# Substitutions in an antibody Fv against a DUF7344 domain-containing protein

The target was the DUF7344 domain-containing protein of Haloarcula sp. Atlit-47R, possibly a single domain of it: MIERLNDSEYYRILSSDRRRTTLEVLTEQTDPVELESLAREVATRENDGDAVTEEIVNQVACTLHHIHLPKMADFGVVDYHANATRIESYS

The starting Fv, with heavy (H:) and light (L:) chains each numbered sequentially, was: VH: EVQLVESGGGVVQPGRSLRLSCAASEFTFSSYDMHWVRQAPGKGLEWVALIFGDGSFKYYADSVKGRFTISRDNSKNTLYLQMNSLRAEDTAVYYCARLVLYYYKENKDSDVWGQGTTVTVSS VL: EIVMTQSPAFMSATPGDKVNISCKASQDLGDDLNWYQQKPGEAAIFIIQEANILLPGISPRFSGSGYGTDFTLTINNIESEDAAYYFCLQYGLSSYTFGGGTKVEIK

A model of the two together, with the target as the first chain:
């Protein structure tokens, strides 16, 4: 999926540490992935694998839901079902 | 046309409570996340709170955390902001908003803002 | 928390001018910054996405530039209809944060 992006699309998706981490998590998980589960794993990795508070998980979920997942879906990297908060990656 | 109409603003003393309402029409309310944004006199916009379309997630600015509660009743197409322990610095016009934070071509939605309701906190 | 510093707070311009509005972030945002226009008594309008992507229907006189911590909204050949408040919004790793706003008046 990521290999099909042109150079401009590549930089727009991979310019964010959070989007890079999100893509890594999605490649390791079985579709479909729930937003809350994705946000928790992303937050944990951003905290060097240590436990995170629910407030931090919710903050991550918020930005994934409004910005990062829609942007990744726009480029065809994922299929984000926003009303169901469910992610399917194009593997 | 898509509309958001706020109500419930007023003048209150510090330490008191107010509940703001926002009536939504002409769109599928439960499908959209909703926001409260405020603007103090002579100041810029300050984001206050958000709630997901199904109510599953709520998030608050640090300035209001623990005092304000966002909620929604999807059966009534209504968004709420319960404001407790009000302070002078909460004085502002409060806007209800449906924000599009990332635009792409298949999404024909635009930002929708209400007209605002004024909250004044003074002795 | 991310602090957004927007400048100037106020400016006055003459039709035909080129106007620059600055937003500076306390943390690296990459390109995760939007620009909005708000005319008095009206809803805000989303004009620039991802620092430099002009939205459909927005005049090409508007452009955005910047990456990381320093961002600029430019209005070329400013017109009387451009009198408004302009705000940046960050949506990076933290909660959403607006800049303090810039009031633009046209003489």
């Amino acid at each position: 999926m990521i290999e099909r992006l042109n150079d401009s699309e590549y930089y727009r998706i991979l310019s964010s540490d959070r989007r890079r981490t999100t893509l890594e998590v999605l490649t390791e998980q079985t579709d479909p992935v729930e937003l809350e589960s994705l946000a928790r794993e992303v937050a944990t990795r951003e905290n060097d694998g240590d436990a995170v508070t629910e407030e931090i998980v919710n903050q991550v979920a918020c930005t994934l839901h409004h910005i990062h997942l829609p942007k990744m879906a726009d480029f065809g990297v994922v299929d984000y079902h926003a009303n169901a908060t469910r992610i399917e990656s194009y593997s | 046309e898509v509309q958001l109409v706020e109500s419930g603003g007023g003048v209150v003393q510090p330490g008191r409570s107010l509940r703001l309402s926002c009536a939504a029409s002409e769109f599928t309310f439960s499908s959209y996340d909703m926001h409260w944004v405020r603007q103090a006199p002579g100041k810029g916009l300050e984001w206050v709170a958000l709630i997901f379309g199904d109510g599953s997630f709520k998030y608050y600015a640090d300035s209001v955390k623990g005092r304000f509660t966002i909620s929604r009743d999807n059966s009534k197409n209504t968004l709420y902001l319960q404001m407790n322990s009000l302070r002078a610095e909460d004085t502002a016009v409060y806007y209800c908003a449906r924000l599009v934070l990332y635009y792409y071509k298949e999404n024909k939605d635009s930002d929708v803002w209400g007209q605002g309701t004024t909250v004044t906190v003074s002795s | 928390e991310i602090v957004m510093t927007q400048s100037p707070a106020f400016m006055s311009a003459t039709p035909g001018d080129k106007v620059n509005i600055s937003c500076k972030a306390s943390q690296d945002l990459g390109d995760d910054l939007n620009w909005y226009q708000q005319k008095p008594g009206e809803a805000a309008i989303f004009i620039i996405q991802e620092a430099n992507i002009l939205l459909p229907g927005i005049s090409p006189r508007f452009s955005g530039s910047g990456y990381g911590t320093d961002f600029t909204l430019t209005i070329n050949n400013i017109e009387s209809e451009d009198a408004a408040y302009y705000f940046c919004l960050q949506y990076g790793l933290s909660s959403y944060t607006f800049g303090g706003g810039t009031k633009v008046e046209i003489k």

All structures were computed, so every effect on binding drawn from them is a prediction rather than a measurement.

## L:L93Y

The first candidate replaced L:Leu93 in CDR-L3, whose backbone formed a hydrogen bond with target Arg18, with tyrosine. It ranked about level with the starting design, which remained the incumbent. The tyrosine found no consistent partner, suggesting that the lost bond had contributed little.

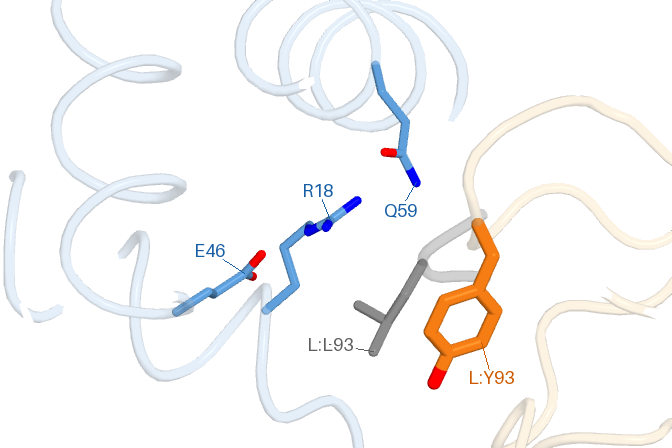
L:L93Y is shown with target Arg18, Glu46 and Gln59, with the old side chain gray, the new one orange and target residues blue. The close-ups each come from a single predicted structure, whose polar contacts are dashed; a bond that most other predictions lack is treated as absent in the text.

## H:F57D, H:Y102H and L:D31S

This candidate altered H:Phe57 in CDR-H2, which lay against target Asn58 and Ala61, and L:Asp31 in CDR-L1, which formed a salt bridge with target Lys71. It also changed H:Tyr102 in CDR-H3, which covered target Pro70, Lys71 and Asp74 and hydrogen-bonded to the last.

The combination ranked lower and was dropped. It could not be placed reliably on the target. Lost aromatic packing or the lost charge pair may have been responsible, but their effects were inseparable.

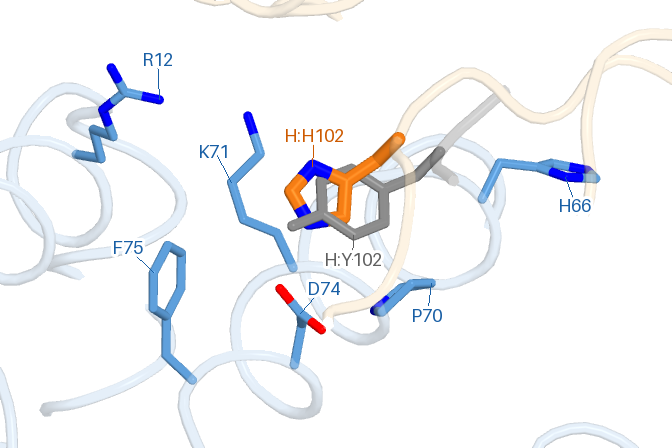
H:Y102H is shown among target residues including Pro70, Lys71 and Asp74.

## L:S94Y

L:Ser94 in CDR-L3, which only grazed target Gln59 and Thr63, became tyrosine. The ranking hardly moved, and the incumbent stood. The ring rested on target Gln59 and Val60, so added contact in that direction apparently offered little.

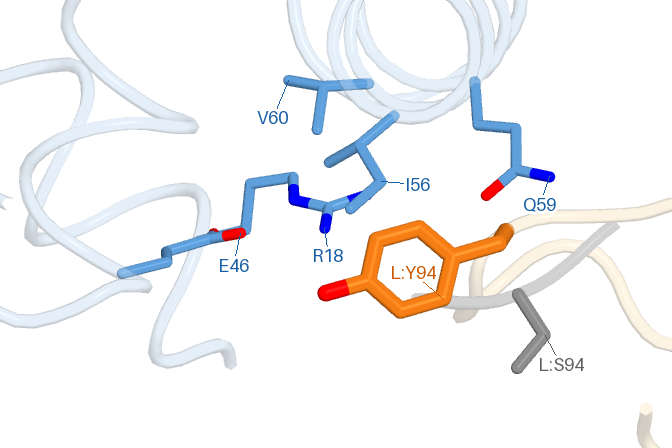
L:S94Y appears with target residues including Gln59 and Val60.

## H:D33N

In CDR-H1, H:Asp33 hydrogen-bonded to target His65 and His66 and also lay against His66. Substituting asparagine lowered the rank, so aspartate was retained. No dependable model of the complex emerged. Because asparagine preserves size while removing the charge and replacing an acceptor oxygen with a donor group, the histidines probably favored the carboxylate itself.

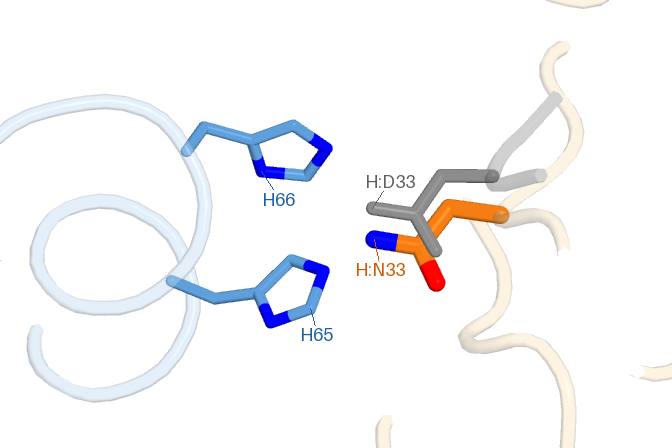
H:D33N is shown beside target His65 and His66.

## H:L50R, L:Y91R and L:G92S

Arginines replaced H:Leu50 in CDR-H2, which contacted target Cys62 and His66, and L:Tyr91 in CDR-L3, which leaned on target Ile67. Serine replaced neighboring L:Gly92, which skimmed target Arg18 and His68.

Ranked below the incumbent, this candidate was discarded, and its binding geometry was uncertain. Long, charged side chains may have disrupted largely nonpolar packing, although no substitution was tested alone.

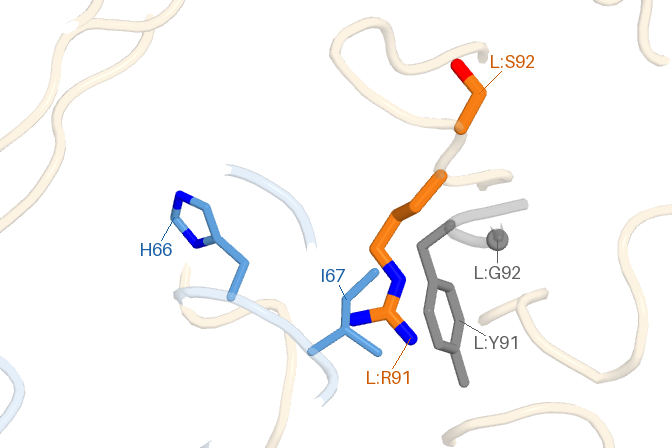
L:Y91R and L:G92S are shown with target His66 and Ile67.

## H:Y102F

Phenylalanine removed the hydroxyl of H:Tyr102, the residue that spanned target Pro70, Lys71 and Asp74 and hydrogen-bonded to Asp74. The result was a near tie, and tyrosine stayed. The new ring kept the packing without the hydrogen bond, which implied that the hydroxyl was dispensable.

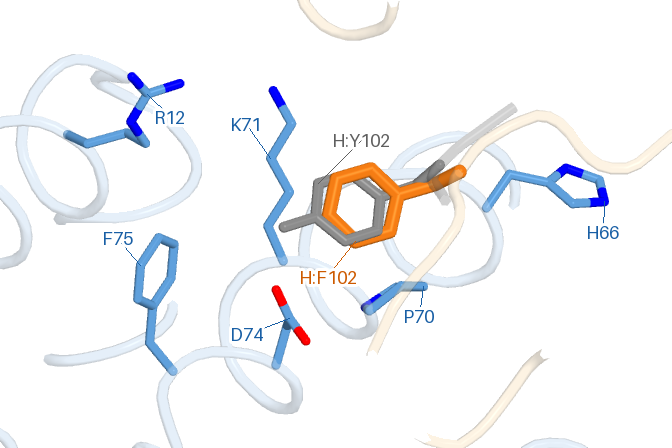
H:Y102F appears among target residues including Pro70, Lys71 and Asp74.

## H:Y104R

H:Tyr104 in CDR-H3, which rested against target Asp74, was changed to arginine. This candidate ranked higher and became the incumbent. H:Arg104 preserved the contact with Asp74, formed a salt bridge to it and also reached target Pro70. The predicted gain probably arose because arginine could complement the acidic side chain while its long stem still supplied packing.

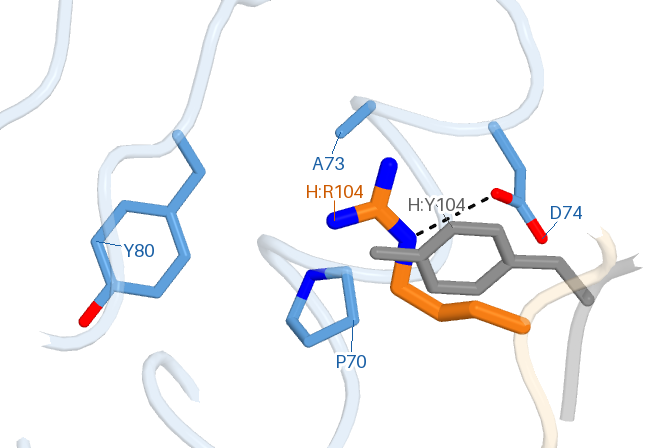
H:Y104R is shown with target Pro70, Ala73, Asp74 and Tyr80.

## L:S95D

With H:Y104R in place, aspartate replaced L:Ser95, a CDR-L3 residue without a persistent target contact. The rank was essentially unchanged, and the substitution was not kept. Aspartate likewise failed to engage the target. Elsewhere, L:Asp31 traded a salt bridge with target Arg19 for one with Arg12, and H:Lys65 lost its packing against target Glu55, with no evident net effect.

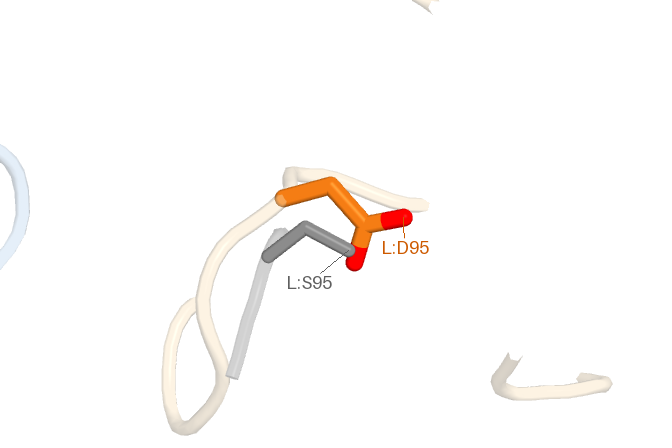
L:S95D is shown with no target residue near enough to be drawn.

## H:D33N with H:Y104R

Asparagine was again substituted for H:Asp33, the hydrogen-bonding partner of target His65 and His66, now in the incumbent carrying H:Arg104. Once more the candidate ranked lower and was set aside. Its position on the target was unresolved, suggesting that the added salt bridge could not compensate for losing this carboxylate.

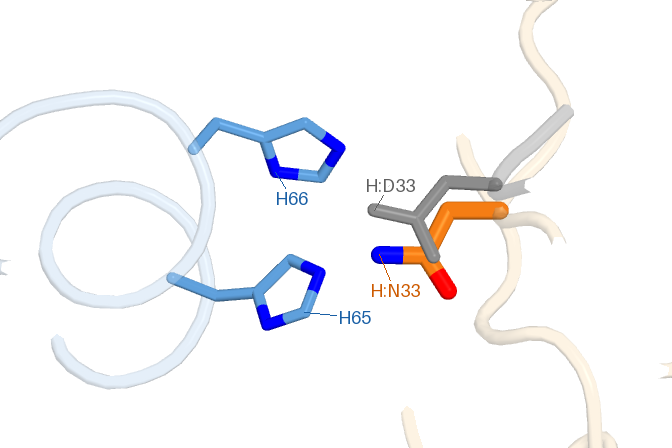
H:D33N appears next to target His65 and His66.

## L:S94V

Valine replaced L:Ser94, which made only glancing contact with target Gln59 and Thr63. The candidate ranked far higher and took over as incumbent, retaining H:Y104R.

L:Val94 nestled against target Gln59 and Cys62, while H:Tyr59 in CDR-H2 gained packing and a hydrogen bond with target Glu55. Some packing was lost: H:Asp33 with target His66, H:Phe57 with target Ala61, and H:Lys65 with target Glu55. Since tyrosine here had reached Val60 instead of Cys62 without benefit, the likely advantage was a compact, branched, nonpolar group fitting this part of the target helix, perhaps aided by the surrounding adjustments.

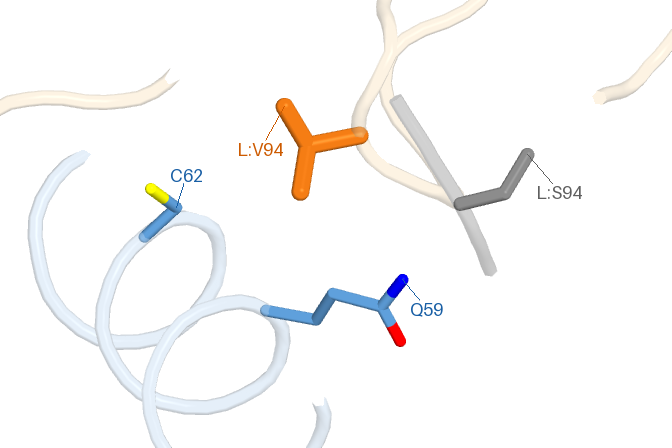
L:S94V is shown with target Gln59 and Cys62, with the old binder superimposed on the new pose.

## H:F52H

H:Phe52 in CDR-H2, seated against target Leu35, His65 and Thr85, became histidine. A far lower rank followed, leaving the incumbent in place.

Histidine retained only the Thr85 contact. H:Phe57 shifted from target Asn58 to His65, and H:Tyr59 lost its interactions with target Glu55. The smaller, more polar ring seemed a poor partner for Leu35, and the disturbance appeared to spread along the loop.

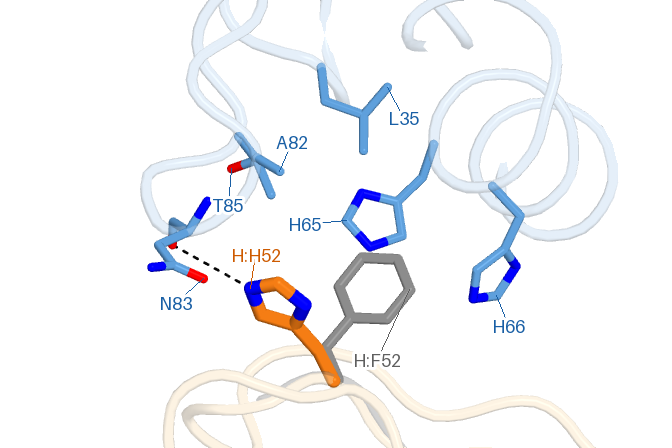
H:F52H is shown among target residues including Leu35, His65 and Thr85.

## L:D32N

L:Asp32 in CDR-L1 had initially paired with target Arg19, but in the incumbent it merely brushed target Ile67. With asparagine there, the candidate ranked about the same and was not adopted. The marginal contact persisted, and H:Lys105 came near the similarly charged target Arg12. The charge of L:Asp32 apparently mattered little in this background.

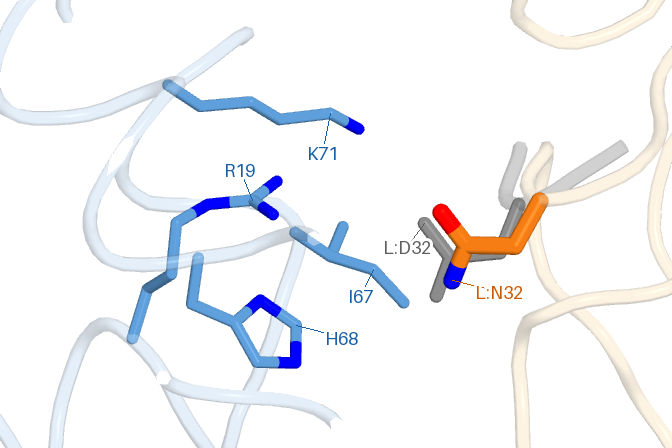
L:D32N appears with target Arg19, Ile67, His68 and Lys71.

## H:F52S, H:Y102Q and H:Y103K

Polar residues replaced three aromatic ones. H:Phe52 had contacted target Leu35, His65 and Thr85. H:Tyr102 had covered target Ile67, Pro70, Lys71 and Asp74, hydrogen-bonding to Asp74, which its CDR-H3 neighbor H:Tyr103 scarcely reached.

The candidate ranked far below the incumbent and was abandoned. No trustworthy arrangement of the complex was obtained. Given the H:F52H result, losing that phenyl ring was a plausible cause, although the other substitutions may have contributed.

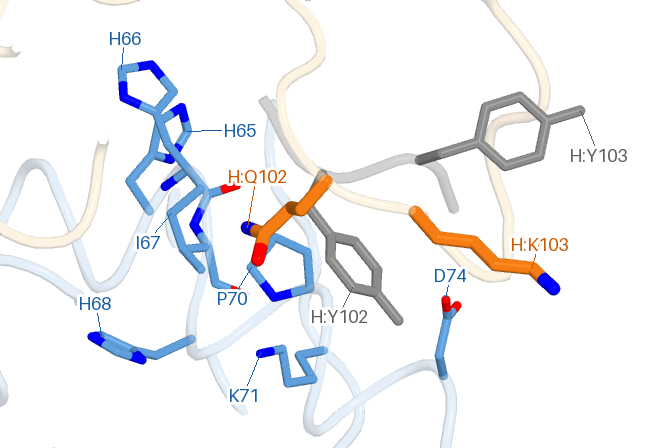
H:Y102Q and H:Y103K are overlaid on the earlier design's pose, with target residues including Ile67, Pro70, Lys71 and Asp74.

## H:D33L

Leucine took the place of H:Asp33, still hydrogen-bonded to target His65 and His66. This candidate ranked far lower, and aspartate remained. The binder could not be positioned with confidence. A leucine side chain cannot form hydrogen bonds, so this result, together with those for asparagine, pointed to a preference for a charged acceptor beside the histidines.

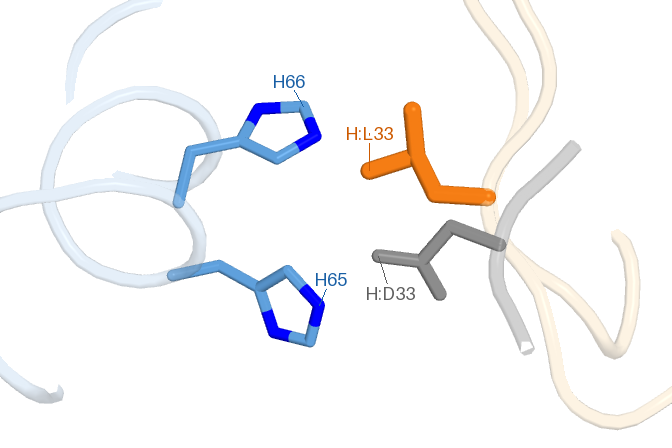
H:D33L is shown beside target His65 and His66.

## H:D54N, H:Y103N and H:K105R

Asparagines replaced H:Asp54 in CDR-H2 and H:Tyr103, which lightly touched target Asn83 and Asp74, respectively. Arginine replaced H:Lys105 in CDR-H3, which lay against target Asp74 and bonded to it through the backbone. Together the substitutions ranked higher, and all were kept.

H:Asn54 hydrogen-bonded to the backbone of target Asn83, whereas H:Asn103 remained peripheral. H:Arg105 kept the Asp74 interactions and extended onto target Phe75, despite lying near the positive target Arg12. H:Arg104 additionally reached target Ala73. L:Asp32 gained a salt bridge to target Lys71, while L:Glu50 lost both its bridge and its packing there. The new hydrogen bond and broader packing may explain the gain, but no single substitution could be credited.

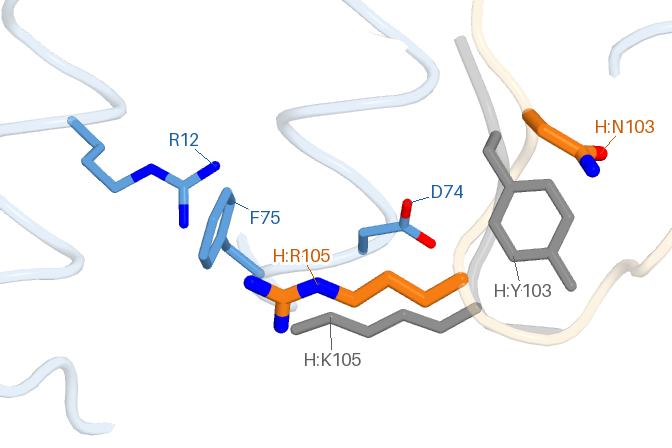
H:K105R and H:Y103N are shown with target Arg12, Asp74 and Phe75.

## H:D54N, H:Y103N, H:Y104R, H:K105R and L:S94V combined

This incumbent was the best design overall, ranking far higher than the start, with a confidently predicted interface. Its sequence was: VH: EVQLVESGGGVVQPGRSLRLSCAASEFTFSSYDMHWVRQAPGKGLEWVALIFGNGSFKYYADSVKGRFTISRDNSKNTLYLQMNSLRAEDTAVYYCARLVLYNRRENKDSDVWGQGTTVTVSS VL: EIVMTQSPAFMSATPGDKVNISCKASQDLGDDLNWYQQKPGEAAIFIIQEANILLPGISPRFSGSGYGTDFTLTINNIESEDAAYYFCLQYGLVSYTFGGGTKVEIK

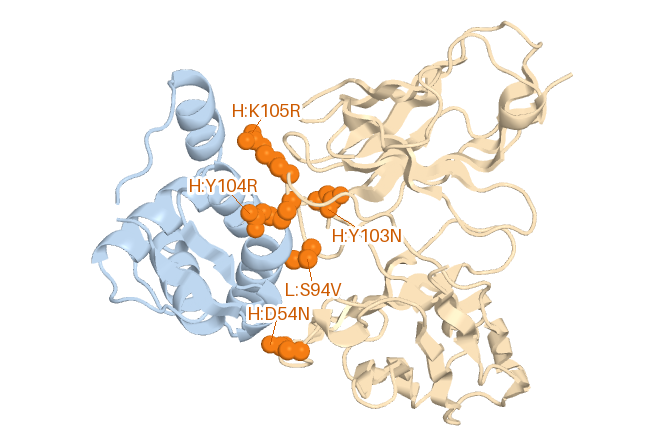
The whole complex is shown with the target pale blue, the binder pale orange and side chains differing from the start as orange spheres.

## What the predictions favored

At the center of the interface, the predictions favored a carboxylate at H:33 facing target His65 and His66, and a nonpolar aromatic ring at H:52 against target Leu35, His65 and Thr85. Around these, H:Leu50, H:Leu101, L:Tyr91 and L:Tyr96 enclosed target His66 and Ile67, although their individual contributions were not tested.

Along the target helix from Glu55 to Cys62, the preferred residue at L:94 was a compact, hydrophobic valine, accompanied by the rings of H:Phe57 and H:Tyr59. Near target Asp74, the models favored arginine at H:104 and accepted either tyrosine or phenylalanine at H:102. H:Asn54, H:Asn103 and H:Arg105 were supported only as a set.

The predictions argued against neutralizing H:Asp33 or making H:Phe52 smaller and more polar. They also disfavored combinations that exchanged interfacial aromatic or aliphatic residues for charged or polar ones. Tyrosine at L:93 or L:94, aspartate at L:95 and asparagine at L:32 brought no predicted benefit.